A nanobody against a Flavobacteriaceae STAS domain-containing protein

Our target is a STAS domain-containing protein from Flavobacteriaceae: MTLEIRNDNNYFKLKGILNKRNLAFFKAEIDAVFETFNTITLNIEDLVGIDRHGVKAISELQNQALANNKRLSVIGLGNNKVYSSFKAAEKVA

Our starting nanobody, numbered sequentially rather than by an antibody scheme, is: DVQLQASGGGSVQAGGSLRLSCVASQNIVSTYVMGWYRQVPGSQRERVALIGDDLTNYAGSVEGRFTISRDNAKNSIYLQMNNLKPEDSAVYYCRATGDPSYWGQGTQVTVSS

Every structure and every effect on binding I describe comes from a prediction model, not from a laboratory measurement.

We begin with D54→E/L55→R/T56→R in the binder's CDR2. D54 forms a salt bridge with the target's R21, L55 rests on its F25, and T56 grazes that ring. Predicted binding is greatly reduced, and no reliable placement emerges. Two new positive charges near R21 may be unwelcome. The starting design remains our baseline, the best so far.

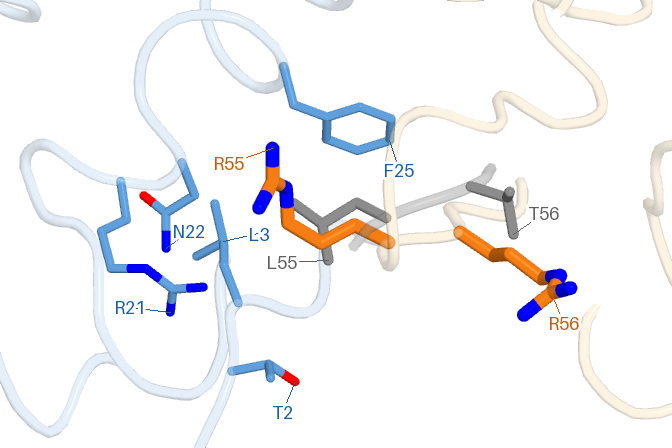
L55→R/T56→R near target R21 and F25, with old side chains gray, new ones orange and target residues blue. Here and below, any dashes link polar atoms that lie close in one sampled model; the text counts only contacts that most of the models share.

Next comes N57→M/S101→L. In CDR2, N57 hydrogen-bonds to the target's I5 backbone and E29 and touches F25; S101, in CDR3, has no steady partner. This candidate is predicted to underperform the baseline badly. Its position is uncertain, and we cannot yet separate the two mutations.

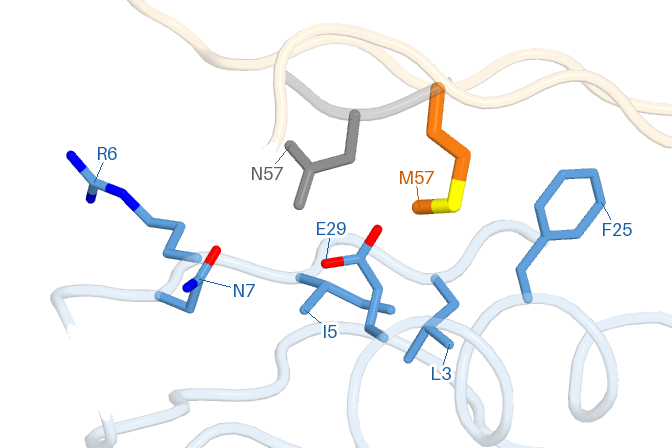
N57→M near target I5, F25 and E29.

Now take S101→L alone, replacing that unengaged serine. The modelled complex seems more loosely bound, with no settled pose. Leucine is therefore a cost in this setting, though the contacts don't say why.

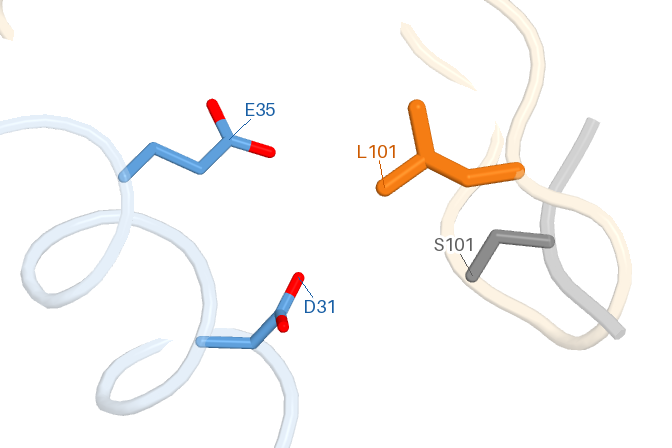
S101→L near target D31 and E35.

Suppose the binder takes on L55→E/N57→M, changing two residues that touch target F25, including the asparagine bonded to I5 and E29. The expected result is a loss of binding. We get no dependable geometry, but methionine's side chain cannot reproduce those hydrogen bonds, which may contribute.

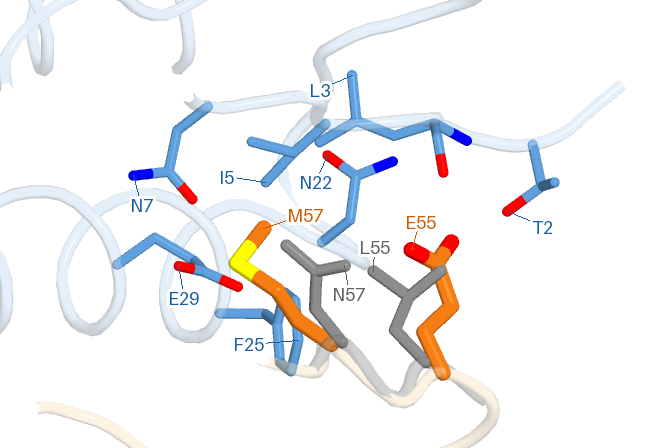
L55→E/N57→M overlaid on the earlier pose, near target I5, F25 and E29.

With V33→I/I51→L, we alter a CDR1 valine nestled against target A24, F25 and A28, and a CDR2 isoleucine that only brushes F25. The complex is predicted to be far looser, and cannot be placed confidently. Perhaps the valine's niche has no room for another carbon, although I51→L could also be responsible.

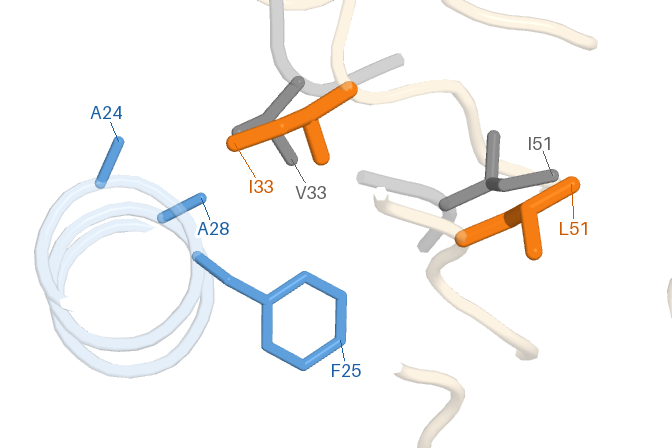
V33→I/I51→L near target A24, F25 and A28.

V33→I/D54→S/R95→F changes the same valine and both the D54 salt bridge to target R21 and the one from CDR3's R95 to target D31. Carrying these, the binder is expected to attach much less firmly. No clear pose appears, plausibly because two charge pairs vanish together.

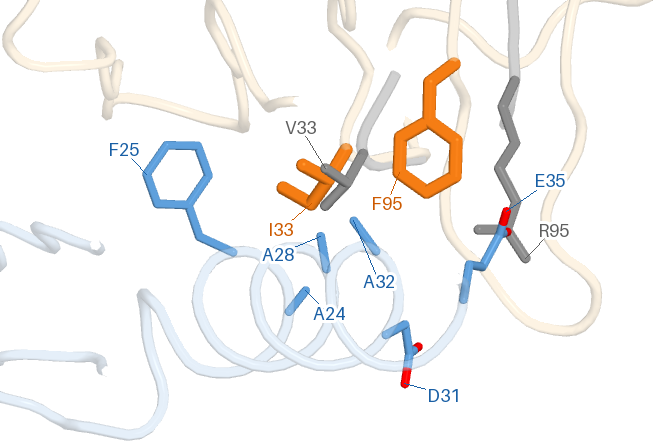
V33→I/R95→F near target F25, A28 and D31.

D54→T/L55→I/R95→V replaces those same charged residues, along with the leucine on target F25. Computed binding is again sharply reduced, without a trustworthy pose. V33 is intact here, so suspicion falls on the lost salt bridges, though neither is tested alone.

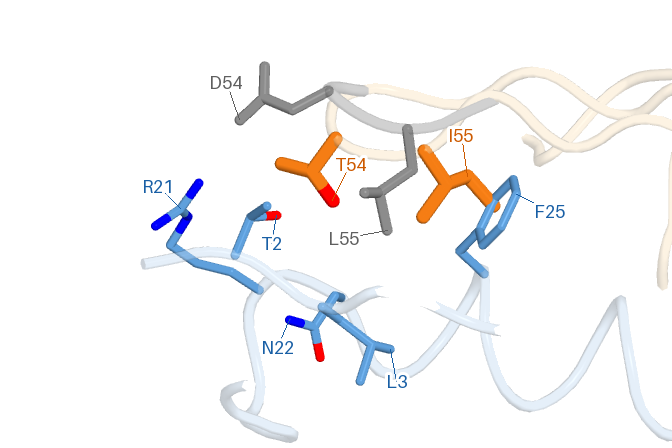
D54→T/L55→I overlaid on the earlier pose, near target R21 and F25.

Consider G52→Y/N57→M. The CDR2 glycine hardly reaches target F25, while the asparagine bonds to I5 and E29. In the prediction, this pair outperforms the baseline, and we carry both forward. Y52 now lies against target A24 and F25, and M57 against I5 and F25. The binder shifts: its R45 releases target T36, its Q44 reaches N9, and its R47 trades a hydrogen bond to N7 for one to the I5 backbone. Since M57 also appears in losing candidates, I suspect it needs the tyrosine to complete a hydrophobic cluster around F25.

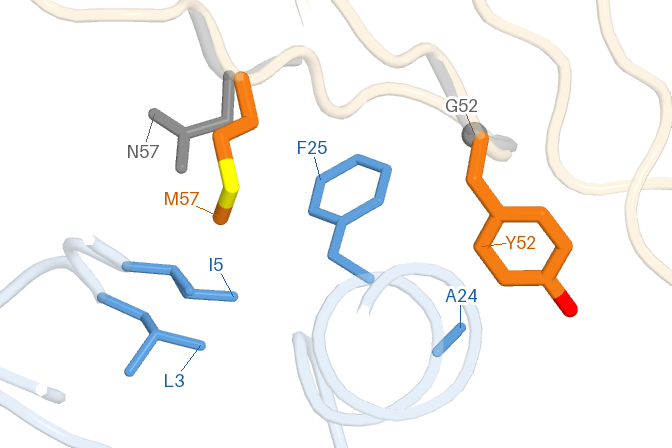
G52→Y/N57→M near target I5, A24 and F25, with the old binder overlaid on the new pose.

From here we try Y52→V/S101→D. The tyrosine covers target A24 and F25, and S101 now hydrogen-bonds to target D31. The modelled complex seems much more loosely bound, its arrangement unresolved. Valine probably lacks the ring's reach, and aspartate may be repelled by D31.

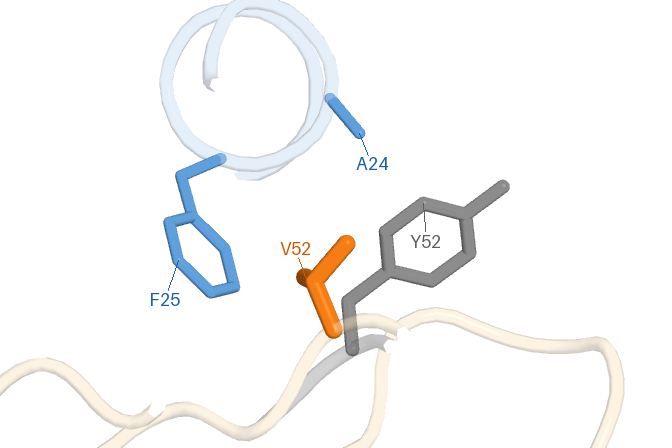
Y52→V overlaid on the earlier pose, near target A24 and F25.

In D53→G/L55→E/S101→L, the CDR2 aspartate has no steady partner, the leucine touches target R21 and F25, and the serine bonds to D31. Were the binder to adopt these, we would expect essentially no change in binding, so the baseline stays. E55 keeps both neighbors and L101 meets target A32, while the binder's R95 leaves D31 and A32 for E29. The gains and losses may simply cancel.

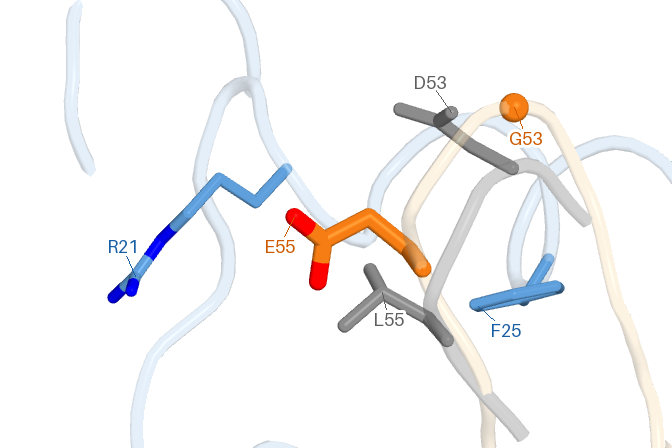
D53→G/L55→E near target R21 and F25.

Our next candidate is T56→L/M57→L/T97→K. T56 skims target F25, M57 sits on I5 and F25, and CDR3's T97 lies against A28 and D31. This complex is predicted to be looser than the baseline. It takes a different pose, with L56 making backbone hydrogen bonds to target L3 and I5, L57 touching I5, F25 and E29, and K97 pairing with E29. Attractive new contacts apparently need not repay the loss of the previous fit.

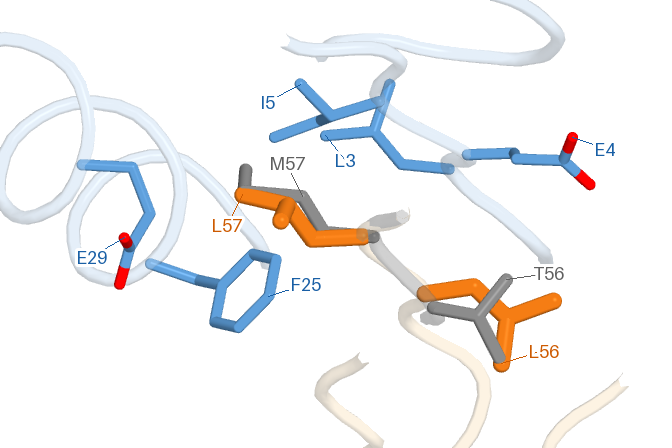
T56→L/M57→L near target L3, I5 and F25, with the old binder overlaid on the new pose.

R95→K replaces an arginine that, in this baseline, bridges to target D31 and E35 and leans on A32. Carrying lysine, the binder is expected to attach less firmly. Both salt bridges survive and the binder's Q44 gains target F37, but the A32 contact goes. Charge alone, it seems, does not account for what arginine does here.

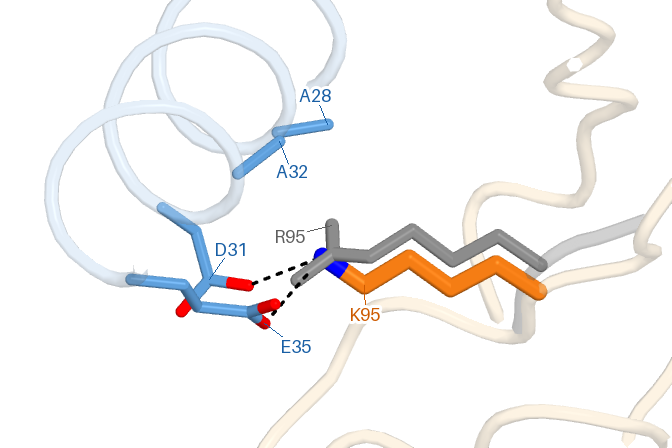
R95→K near target D31, A32 and E35.

I51→L/R95→W changes that arginine again, plus the isoleucine at the edge of target F25. Predicted binding falls steeply, with no convincing placement. Tryptophan cannot make the salt bridges and may be too bulky, but I51→L could share the blame.

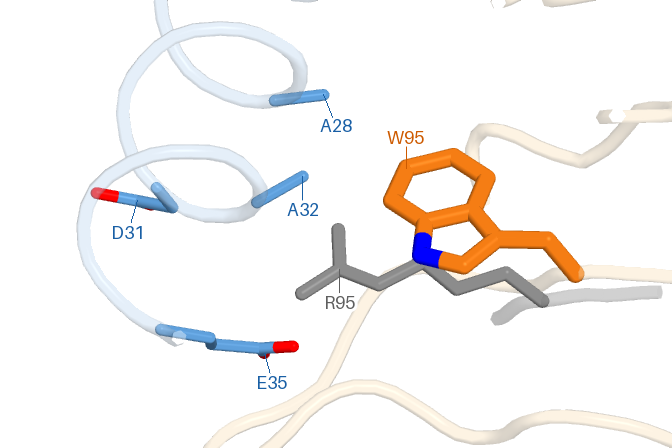
R95→W near target D31, A32 and E35.

Now take L55→G/T97→V/S101→R. The leucine contacts target R21 and F25, the threonine A28 and D31, and the serine D31. This set's predicted standing is far below the baseline. Without a reliable pose I can only speculate, but glycine strips packing from F25, and two hydroxyls disappear beside D31.

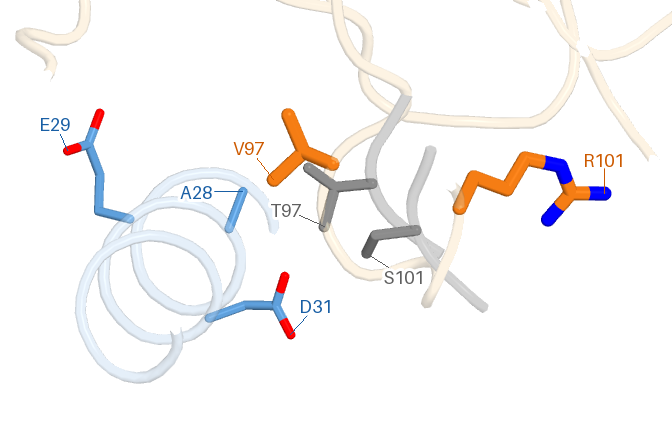
T97→V/S101→R overlaid on the earlier pose, near target A28, E29 and D31.

V33→Y/L50→M/T97→F acts along the target's helix, where V33 meets A24, F25 and A28, CDR2's L50 meets F25, and T97 meets A28 and D31. The computed complex seems far more loosely bound and has no definite pose. Two aromatic rings probably cannot fit where small side chains approach A28 so closely.

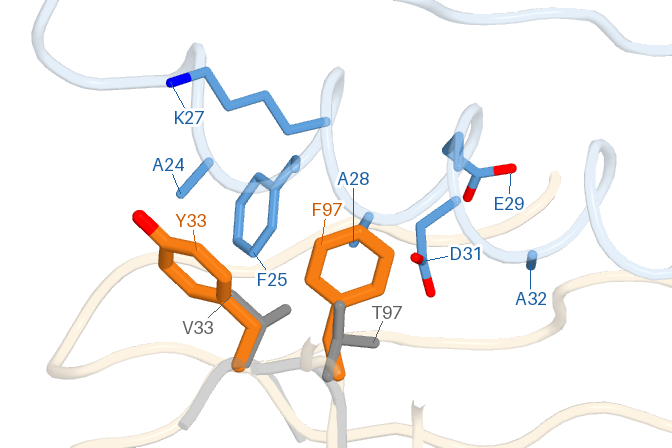
V33→Y/T97→F overlaid on the earlier pose, near target A24, F25, A28 and D31.

Suppose we make I51→M/T56→N/R95→G, changing two residues on the fringe of target F25 and the arginine facing D31, A32 and E35. The predicted result is a loss of binding. The binder sits differently, with N56 making a backbone hydrogen bond to target Q62, while M51 and G95 hold nothing steadily. Removing the arginine's contacts without a substitute may let it drift.

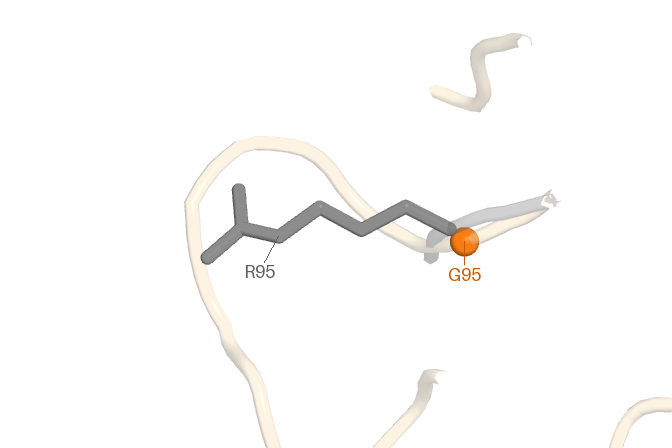
R95→G with the old binder overlaid on the new pose and no target residue near enough to draw.

Then comes L55→E/P100→S/S101→L. L55 lies on target R21 and F25, CDR3's P100 has no regular partner, and S101 bonds to target D31. The complex is predicted to be tighter, and this becomes our baseline. E55 retains the leucine's neighbors, L101 settles on target A32 as the binder's R95 leaves D31 and A32, and framework residues Q44 and R47 gain hydrogen bonds to target N7. S100 makes no steady contact. The earlier tie had D53→G instead of P100→S, so the difference may lie in loop shape, through releasing the proline or keeping D53.

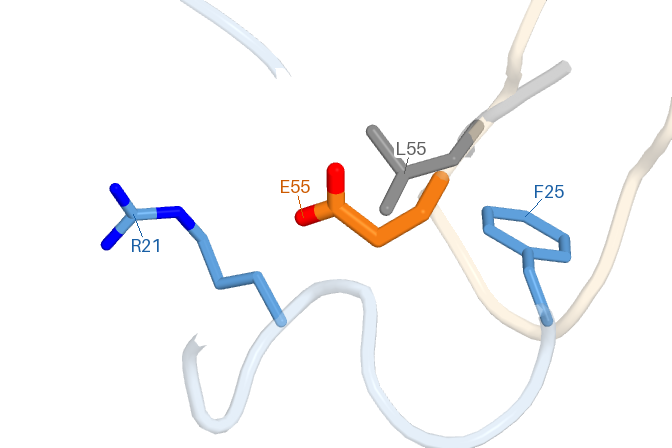
L55→E near target R21 and F25.

R95→L replaces an arginine that now pairs with target E29. Carrying leucine, the binder is expected to attach more firmly, and we keep it. L95 has no steady target contact, and the binder's Y37 loses a hydrogen bond to E29, yet L101 spreads onto target D31 and E35. My inference is that once L101 occupies this patch, the arginine becomes dispensable, and a smaller, neutral neighbor lets L101 settle.

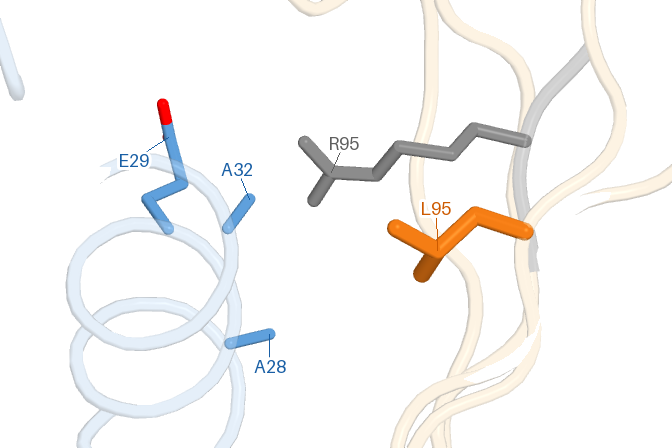
R95→L near target A28, E29 and A32.

In V33→L/T56→K/M57→I, the valine rests on target A24, F25 and A28, the threonine grazes F25, and the methionine covers I5 and F25. Predicted binding is greatly reduced, with no secure pose. Crowding at 33, positive charge at 56 or branching at 57 could each contribute.

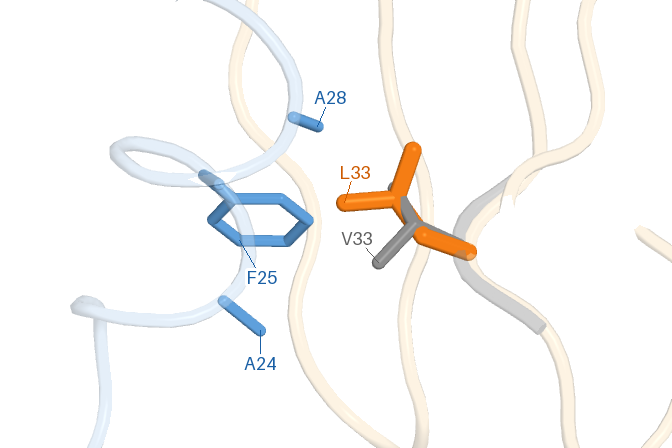
V33→L overlaid on the earlier pose, near target A24, F25 and A28.

The best design overall carries G52→Y/L55→E/N57→M/R95→L/P100→S/S101→L. It has a confidently modelled interface and is predicted to bind far better than the start. Its sequence is: DVQLQASGGGSVQAGGSLRLSCVASQNIVSTYVMGWYRQVPGSQRERVALIYDDETMYAGSVEGRFTISRDNAKNSIYLQMNNLKPEDSAVYYCLATGDSLYWGQGTQVTVSS

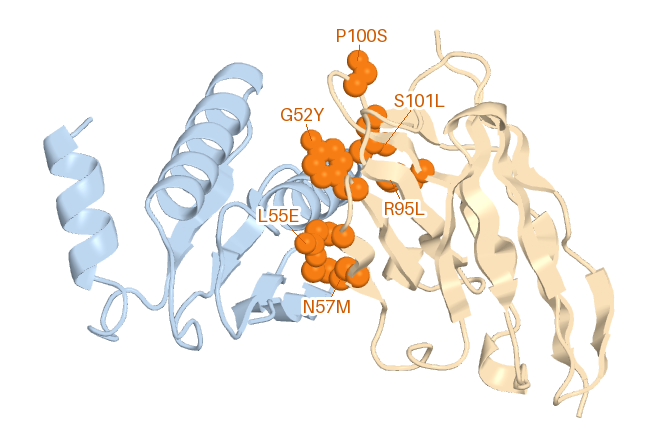
The whole final complex, with the target pale blue, the binder pale orange and side chains that differ from the start as orange spheres.

So what does this target want? The predictions favor hydrophobic cover around its F25 and the neighboring alanines: a compact valine at binder position 33, leucine at 50, and an aromatic ring at 52 together with a flexible methionine at 57. The binder's small T97 sits against target A28. Polar contacts line the rim, where binder E55 pairs with target R21, binder R47 holds E29 and the I5 backbone, binder Q44 bonds to N7 and N9, and binder W103 bonds to E35.

Over the target's D31, A32 and E35, the predictions favor leucine at 101 backed by leucine at 95, alongside serine at 100. That preference depends on context: L101 alone lowers the starting design's predicted binding, and replacing R95 pays off only in the candidate where L101 is already present.

As for what to avoid, the evidence comes mostly from combined mutations, so treat it cautiously. The predictions disfavor enlarging binder positions 33 or 97, shrinking the ring at 52, adding positive charge at 55 or 56, charging 101, and putting an aromatic ring at 95.